Student: What surface does this nanobody cover on its target, an SMI1/KNR4 family protein from Flavobacterium alkalisoli?

The target sequence is: MLEDIIDILKKNNIKPEPLFVEEINRFEKSCGVIFPATYKSFLQEMGKGAGHFMLGSDVFHKDIVDLSEGAKELIEENNLPQLPENAYVFWMHQGYQVAWFICNGNPNPDVYFFTEGEGSKDYVIMGTFTDFLDIQLQMSGLK

The starting binder is: EVQLVESGGGLVQAGGSLRLSCVASGITLSTHLMAWYRQPPGNERDWVATIYKSSTYYADSVKGRFTVSRDNAKNTLYLQMNSLEPEDTATYYCWDIMNDIWGQGTLVTVSS

Folding the sequences together gives this model.
């Protein structure tokens, strides 16, 4: 599911740090959603970290347990619609950018994205979850 | 140093078509996450379309009528707008999401 992304990490001598399946299952239960298959694969391969890949973002397990509160504040401050109950915030960057997907059975869901700035007062769809990871590889200088 | 310049806006009758261009400099457009947004008079900017590699996404209000594409040789993003309606009247912007760079916009007016 993430073979191309893992190959790029290996080519850059990055050793991904996985979550165990039992940890993923407990985490999924605590979030009250069913994670998409690609997101479970992300957690399994690099859920604890991946060197400088996505450095500066809150996306790895220890950082994401608090994301829902930060995302809610950002959304309210910018007068954005409330996220639906089956939305899962998987990524934030320094309190001004947020990404989420809908947990609806799609194994590789579309990613919704918002950033503060003079640009958008609405969310954008920026690709699938695997497209998001590919974009992050470029932004991390790995690709 | 990165610049996006939109063009191709104008006055068009309802039911008509128009093609917008966004010429990029300082970046290679084909490797970037790009979007079209529009700002109706007196309103906020609304998302229209997104393109990354071979993937395209559209707002429900334009799906089936608008097509985003690019010409890598000309480093240019396009928005083909068909079956235009008065509600499509807006200033249209291209956005390089990764760099957070907007163009100046091009005005489209659709008359009934």
């Amino acid at each position: 599911m993430l073979e191309d992304i893992i190959d790029i990490l290996k080519k850059n001598n990055i050793k991904p740090e996985p979550l165990f399946v039992e940890e993923i299952n407990r985490f999924e239960k605590s979030c009250g959603v069913i994670f998409p298959a690609t997101y479970k694969s992300f957690l399994q391969e690099m859920g604890k970290g991946a060197g400088h890949f996505m450095l500066g973002s809150d996306v790895f397990h220890k950082d994401i347990v608090d994301l829902s509160e930060g995302a809610k504040e950002l959304i309210e401050e910018n007068n954005l619609p409330q996220l639906p109950e089956n939305a899962y915030v998987f990524w934030m960057h320094q309190g001004y950018q947020v990404a989420w997907f809908i947990c609806n059975g799609n194994p590789n869901p579309d990613v919704y994205f918002f950033t503060e700035g003079e640009g958008s007062k609405d969310y954008v769809i920026m690709g699938t979850f695997t497209d998001f990871l590919d974009i992050q590889l470029q932004m991390s200088g790995l690709k | 140093e990165v610049q996006l310049v939109e063009s191709g806006g104008g006055l068009v009758q309802a039911g008509g078509s128009l093609r917008l261009s966004c010429v990029a400099s300082g970046i290679t457009l084909s490797t970037h996450l790009m979007a079209w947004y529009r700002q109706p008079p007196g309103n906020e900017r609304d998302w229209v379309a997104t393109i990354y590699k071979s993937s395209t996404y559209y707002a429900d209000s334009v799906k089936g009528r608008f097509t985003v594409s690019r010409d890598n040789a000309k480093n240019t993003l396009y928005l083909q707008m068909n079956s235009l309606e008065p509600e499509d009247t807006a200033t249209y912007y291209c956005w390089d999401i990764m760099n957070d760079i907007w163009g100046q916009g091009t005005l489209v007016t659709v008359s009934s």

Tutor: It covers the target's strand residues around F113 and V124 to G127, the loop around S120, and a helix face from D131 to M139. Numbering is sequential along each chain, without an antibody scheme. All structures and binding effects here are computed from modelled interfaces, not measured.

Student: Does I to N at position 97 improve binding, or is it a liability?

Tutor: It's a predicted liability. In CDR3, the binder's I97 rests against the target's F113. The mutant has no reliable pose, perhaps because a polar amide suits that aromatic neighbour poorly.

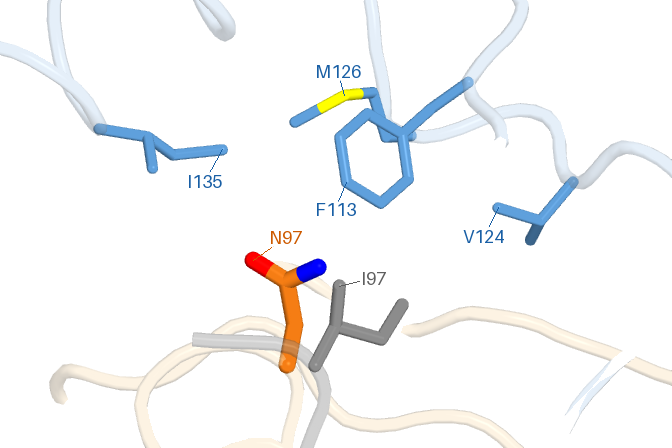
I to N at position 97, overlaid on the earlier pose near F113 and V124, with the old side chain gray, the new orange and target residues blue. These views use one predicted model apiece and draw its polar contacts as dashes; only those that persist from model to model count as bonds in the text.

Student: Say we combine K to Q at position 53 with Y to S at position 57. Gain, loss, or no real change?

Tutor: A predicted loss. In CDR2, K53 forms a salt bridge with the target's D134, while Y57 lies against its D110, I125 and G127. The mutant gives up a charge and a ring and cannot be placed confidently. Either mutation could be responsible.

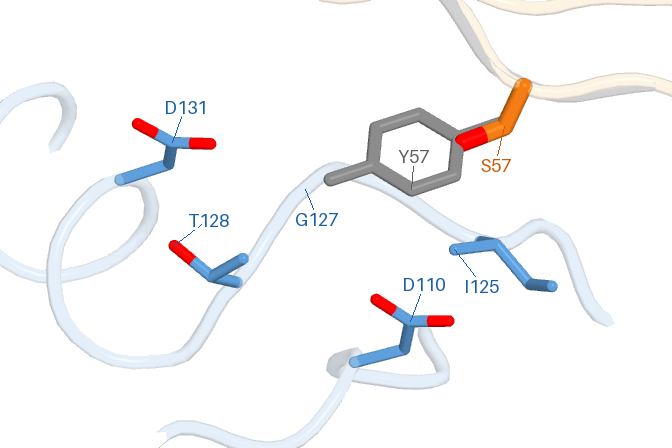
Y to S at position 57, overlaid on the earlier pose near D110, I125 and G127.

Student: Is the mutant with Y to R at position 57 stronger or weaker than the running best?

Tutor: Much stronger, by prediction, and it becomes the running best. Arginine keeps tyrosine's packing and adds a salt bridge to the target's D110, which plausibly explains the gain. The binder's Y37 and W47 also gain hydrogen bonds with the target's D122, although the binder's D46 now sits near that like charge.

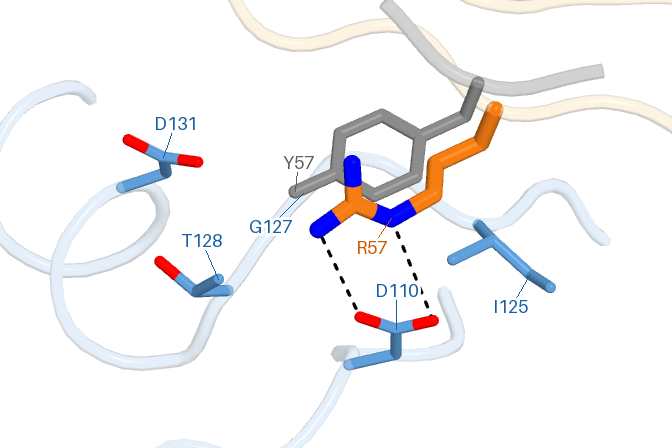
Y to R at position 57, with D110, I125 and G127.

Student: Explain what S to V at position 55 and I to M at position 97 do together.

Tutor: They severely impair predicted binding. In the running best, S55 hydrogen-bonds to the target's D131, and I97 touches its F113 and V124. Valine cannot make that side-chain bond, and methionine changes the packing shape. With both changed and no dependable pose, neither can be singled out.

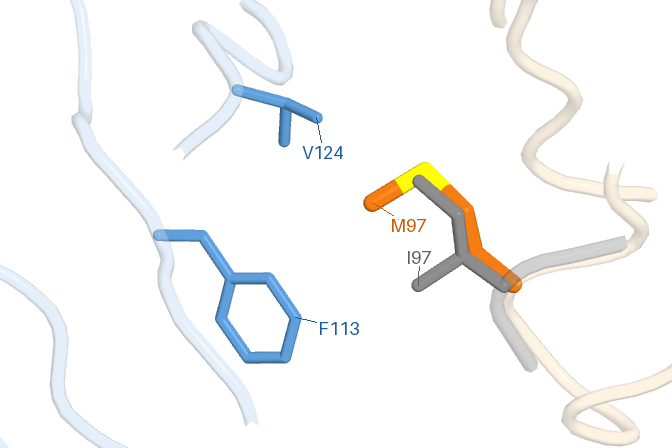
I to M at position 97, overlaid on the earlier pose near F113 and V124.

Student: Does R to Y at position 57, with N to S at position 99, help or hurt?

Tutor: It hurts badly in the model. The salt bridge to the target's D110 gives way to a hydrogen bond, and the bonds from Y37 and W47 to its D122 disappear. Position 99 makes no lasting contact either way. The earlier comparison of tyrosine and arginine points to position 57 as the likelier cause.

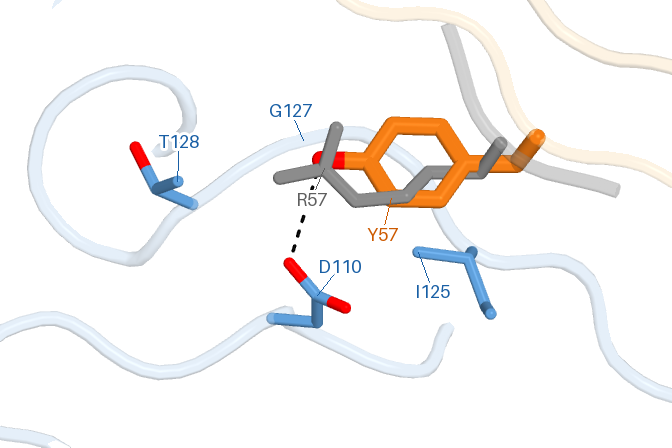
R to Y at position 57, with D110, I125 and G127.

Student: Is M to T at position 98 an improvement or a liability?

Tutor: A serious liability, as computed. M98 in CDR3 lies against I135, Q138 and M139 on the target's helix. The mutant's pose is uncertain, but threonine is probably too short and polar to fill that space.

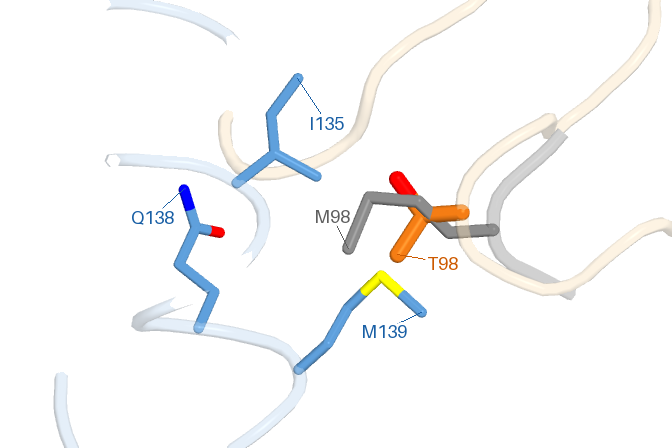
M to T at position 98, with I135, Q138 and M139.

Student: Suppose we make R to K at position 57. Gain or loss?

Tutor: A predicted loss. Lysine keeps the packing and the salt bridge to the target's D110, but the binder's S55 loses its hydrogen bond to D131. Charge alone seems insufficient, and arginine's longer, broader side chain may position the loop better.

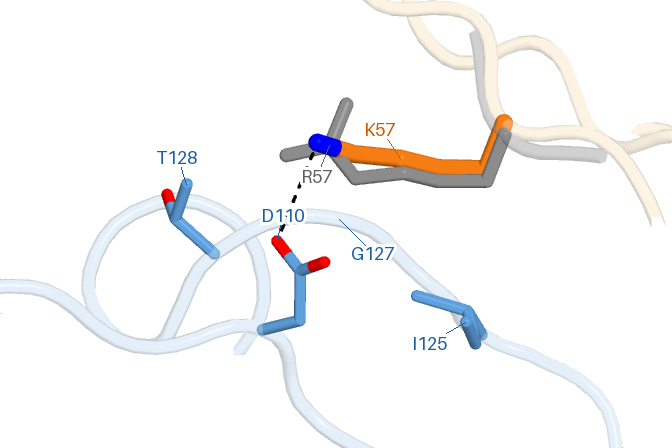
R to K at position 57, with D110, I125 and G127.

Student: With Y to N at position 52 and K to Y at position 53, is the mutant stronger or weaker?

Tutor: Far weaker, by prediction. Y52 leans on the target's D131 and I135 and hydrogen-bonds to its D134 and Q138, while K53 pairs with D134. The mutant has no trustworthy pose. Losing either the ring's reach or the charge could matter, and removing the like charge near the target's K143 does not rescue it.

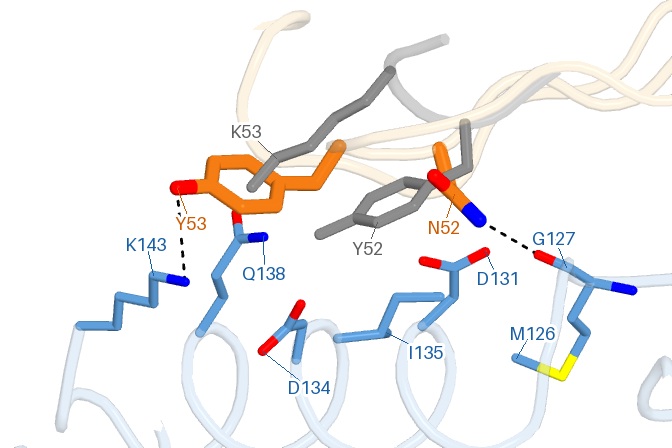
Y to N at position 52 and Y replacing K at position 53, with D131, D134, I135, Q138 and K143.

Student: What does I to W at position 97 do to binding?

Tutor: It impairs predicted binding. Tryptophan keeps the target's F113 and trades V124 for M126, I135 and M139. Meanwhile, the binder's Y37 loses its bond to D122 and its packing on V124. The bulky ring may gain its contacts by displacing others.

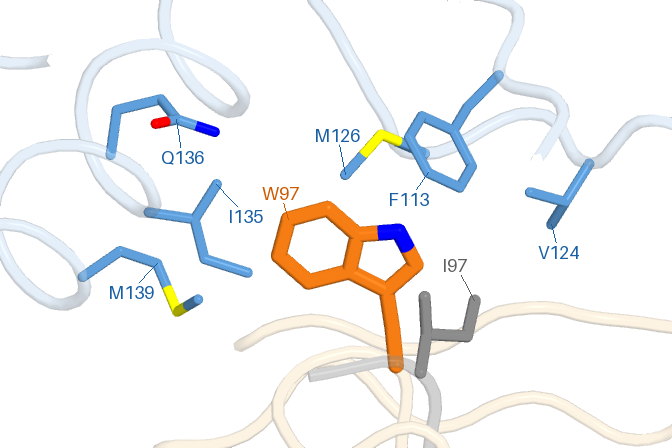
I to W at position 97, with F113, V124, M126, I135 and M139.

Student: Does I to G at position 97, with N to K at position 99, help or hurt?

Tutor: It helps in the model, and both mutations join the running best. Glycine gives up the target's F113 and V124, and neither new residue holds a steady contact, so local contacts don't explain the gain.

The framework shifts along the target's loop. The binder's E44 moves from K121 to S120, and its R45 leaves G119 to touch K121 and form a backbone hydrogen bond with S120, while W47 loses its bond to D122. Glycine might allow this adjustment, but neither mutation is tested alone.

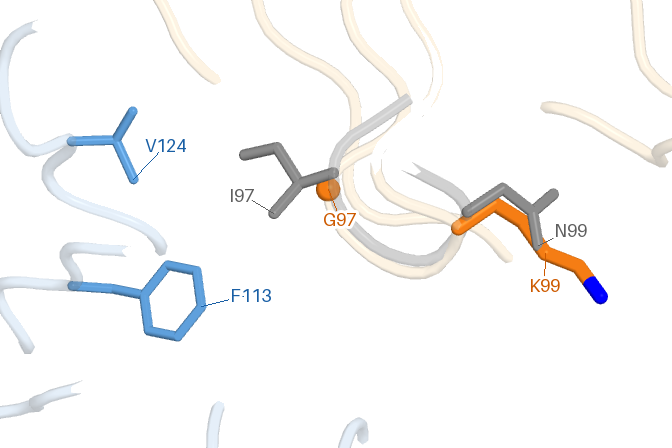
I to G at position 97 and N to K at position 99, with F113 and V124.

Student: Does W to R at position 95 improve binding, or is it a liability?

Tutor: It's a major predicted liability. W95 covers the target's F113, T115 and V124. No convincing pose emerges with arginine, probably because a flexible, charged chain cannot replace a broad ring on this largely nonpolar patch.

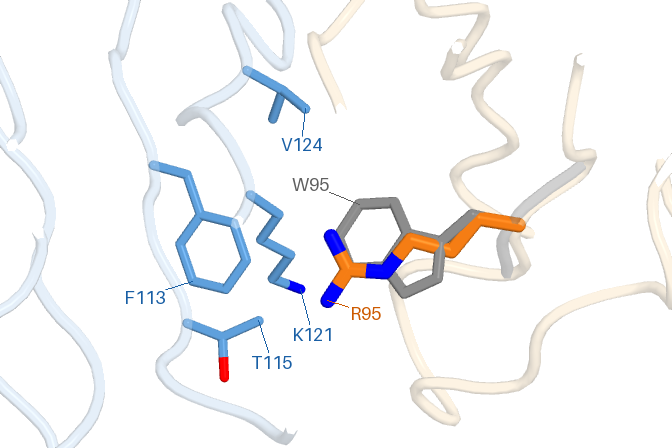
W to R at position 95, overlaid on the earlier pose near F113, T115 and V124.

Student: Say we introduce T to V at position 50. Gain or loss?

Tutor: A large predicted loss. T50 in CDR2 hydrogen-bonds to the backbone of the target's I125 and nestles against I125 and M126. The mutant's placement is uncertain. Valine has nearly the same shape but no hydroxyl, suggesting that the bond matters.

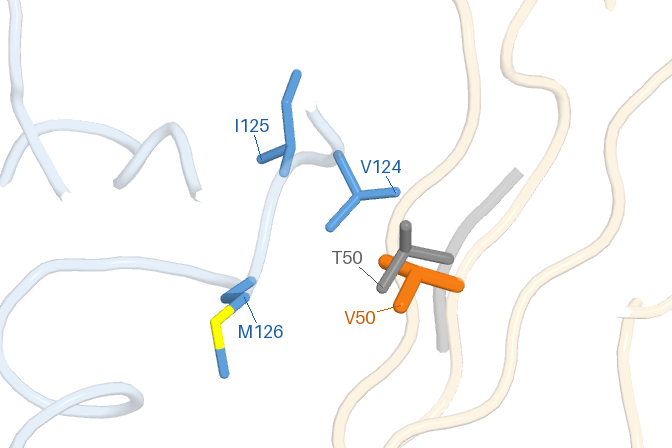
T to V at position 50, with V124, I125 and M126.

Student: Is the mutant with R to I at position 57 stronger or weaker?

Tutor: It's predicted to be much weaker, and has no settled pose. Isoleucine cannot form arginine's salt bridge to the target's D110, and its short, branched chain may also fit poorly along I125 and G127.

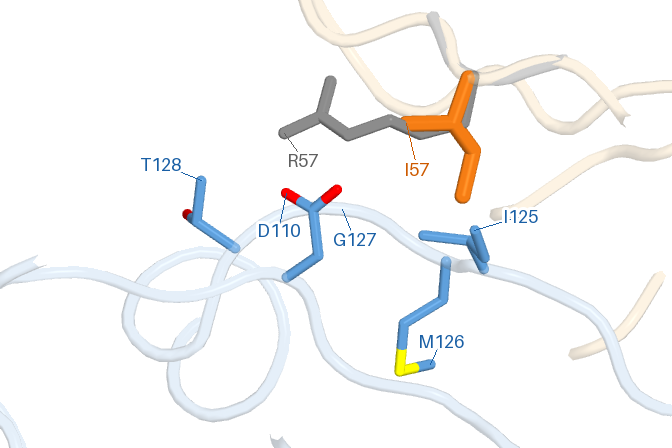
R to I at position 57, overlaid on the earlier pose near D110, I125 and G127.

Student: Explain what T to V at position 31 does.

Tutor: It impairs computed binding. This CDR1 position hydrogen-bonds to the target's Q138 through its own backbone, and valine keeps that bond. The contacts don't account for the drop.

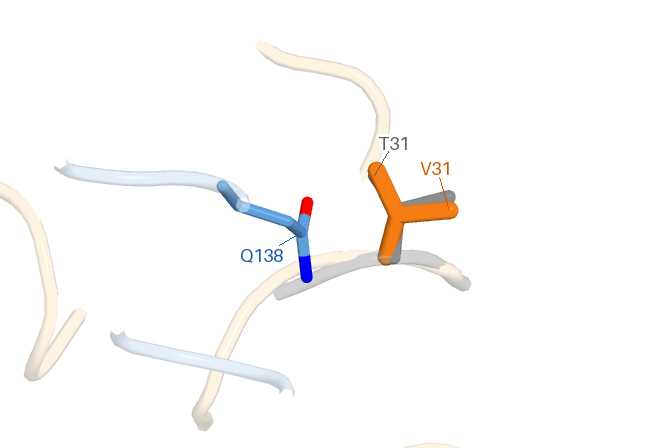
T to V at position 31, with Q138.

Student: Does D to S at position 100 help or hurt?

Tutor: It's predicted to hurt. D100 in CDR3 only grazes the target's T115 and K121, and serine merely brushes E118. However, the binder's Y37 loses its hold on D122 and V124, so the effect may be indirect.

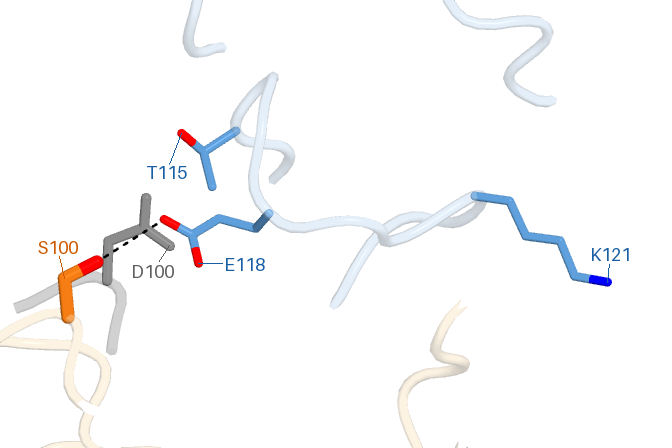
D to S at position 100, with T115, E118 and K121.

Student: Is T to I at position 50 an improvement or a liability?

Tutor: A severe predicted liability, with no reliable pose. Like valine, isoleucine lacks the hydroxyl that bonds to the target's I125 backbone, and extra nonpolar bulk apparently cannot compensate.

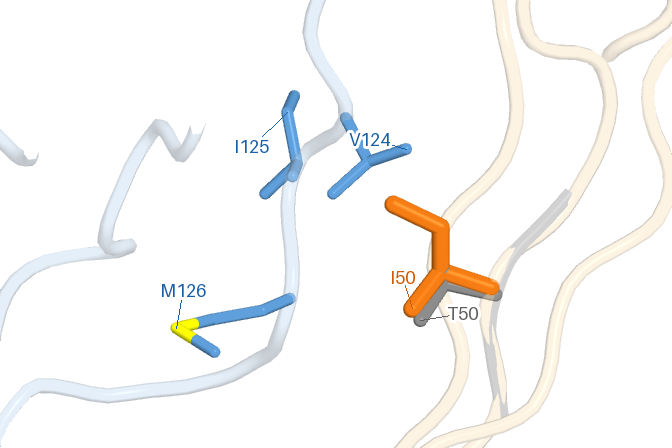
T to I at position 50, overlaid on the earlier pose near V124, I125 and M126.

Student: Which design is best overall?

Tutor: The one carrying Y to R at position 57, I to G at position 97 and N to K at position 99. It has a confidently modelled interface and is predicted to bind far better than the start.

Its sequence is: EVQLVESGGGLVQAGGSLRLSCVASGITLSTHLMAWYRQPPGNERDWVATIYKSSTRYADSVKGRFTVSRDNAKNTLYLQMNSLEPEDTATYYCWDGMKDIWGQGTLVTVSS

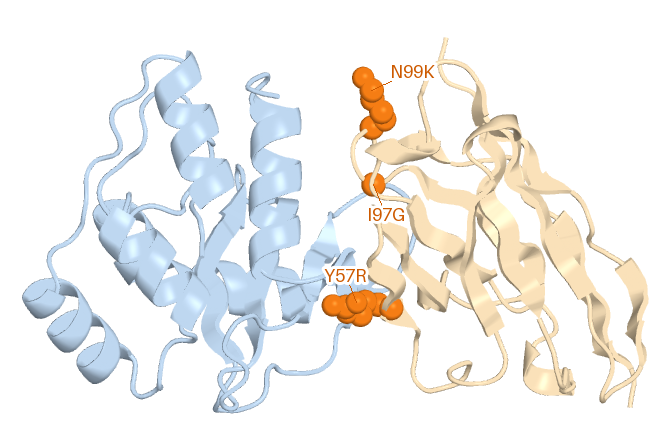
The final complex, with the target pale blue, the binder pale orange and side chains that differ from the start as orange spheres.

Student: So what does this target want from a binder?

Tutor: The predictions favor arginine at binder position 57, facing the target's D110, and threonine at 50, bonding to its I125 backbone. They favor a broad aromatic at 95 over the target's F113 and V124, and a long nonpolar side chain at 98 against its helix. The binder's Y52, K53 and S55 supply polar partners for that helix, though they are only changed in paired mutations. Glycine at 97 with lysine at 99 is favored as a pair.

The predictions argue against losing the hydroxyl at 50, charging 95, shortening 98, or putting asparagine or tryptophan at 97. They also favor keeping the binder's T31 and D100, and preserving Y37's contacts with the target's D122 and V124, which fade in several weaker mutants.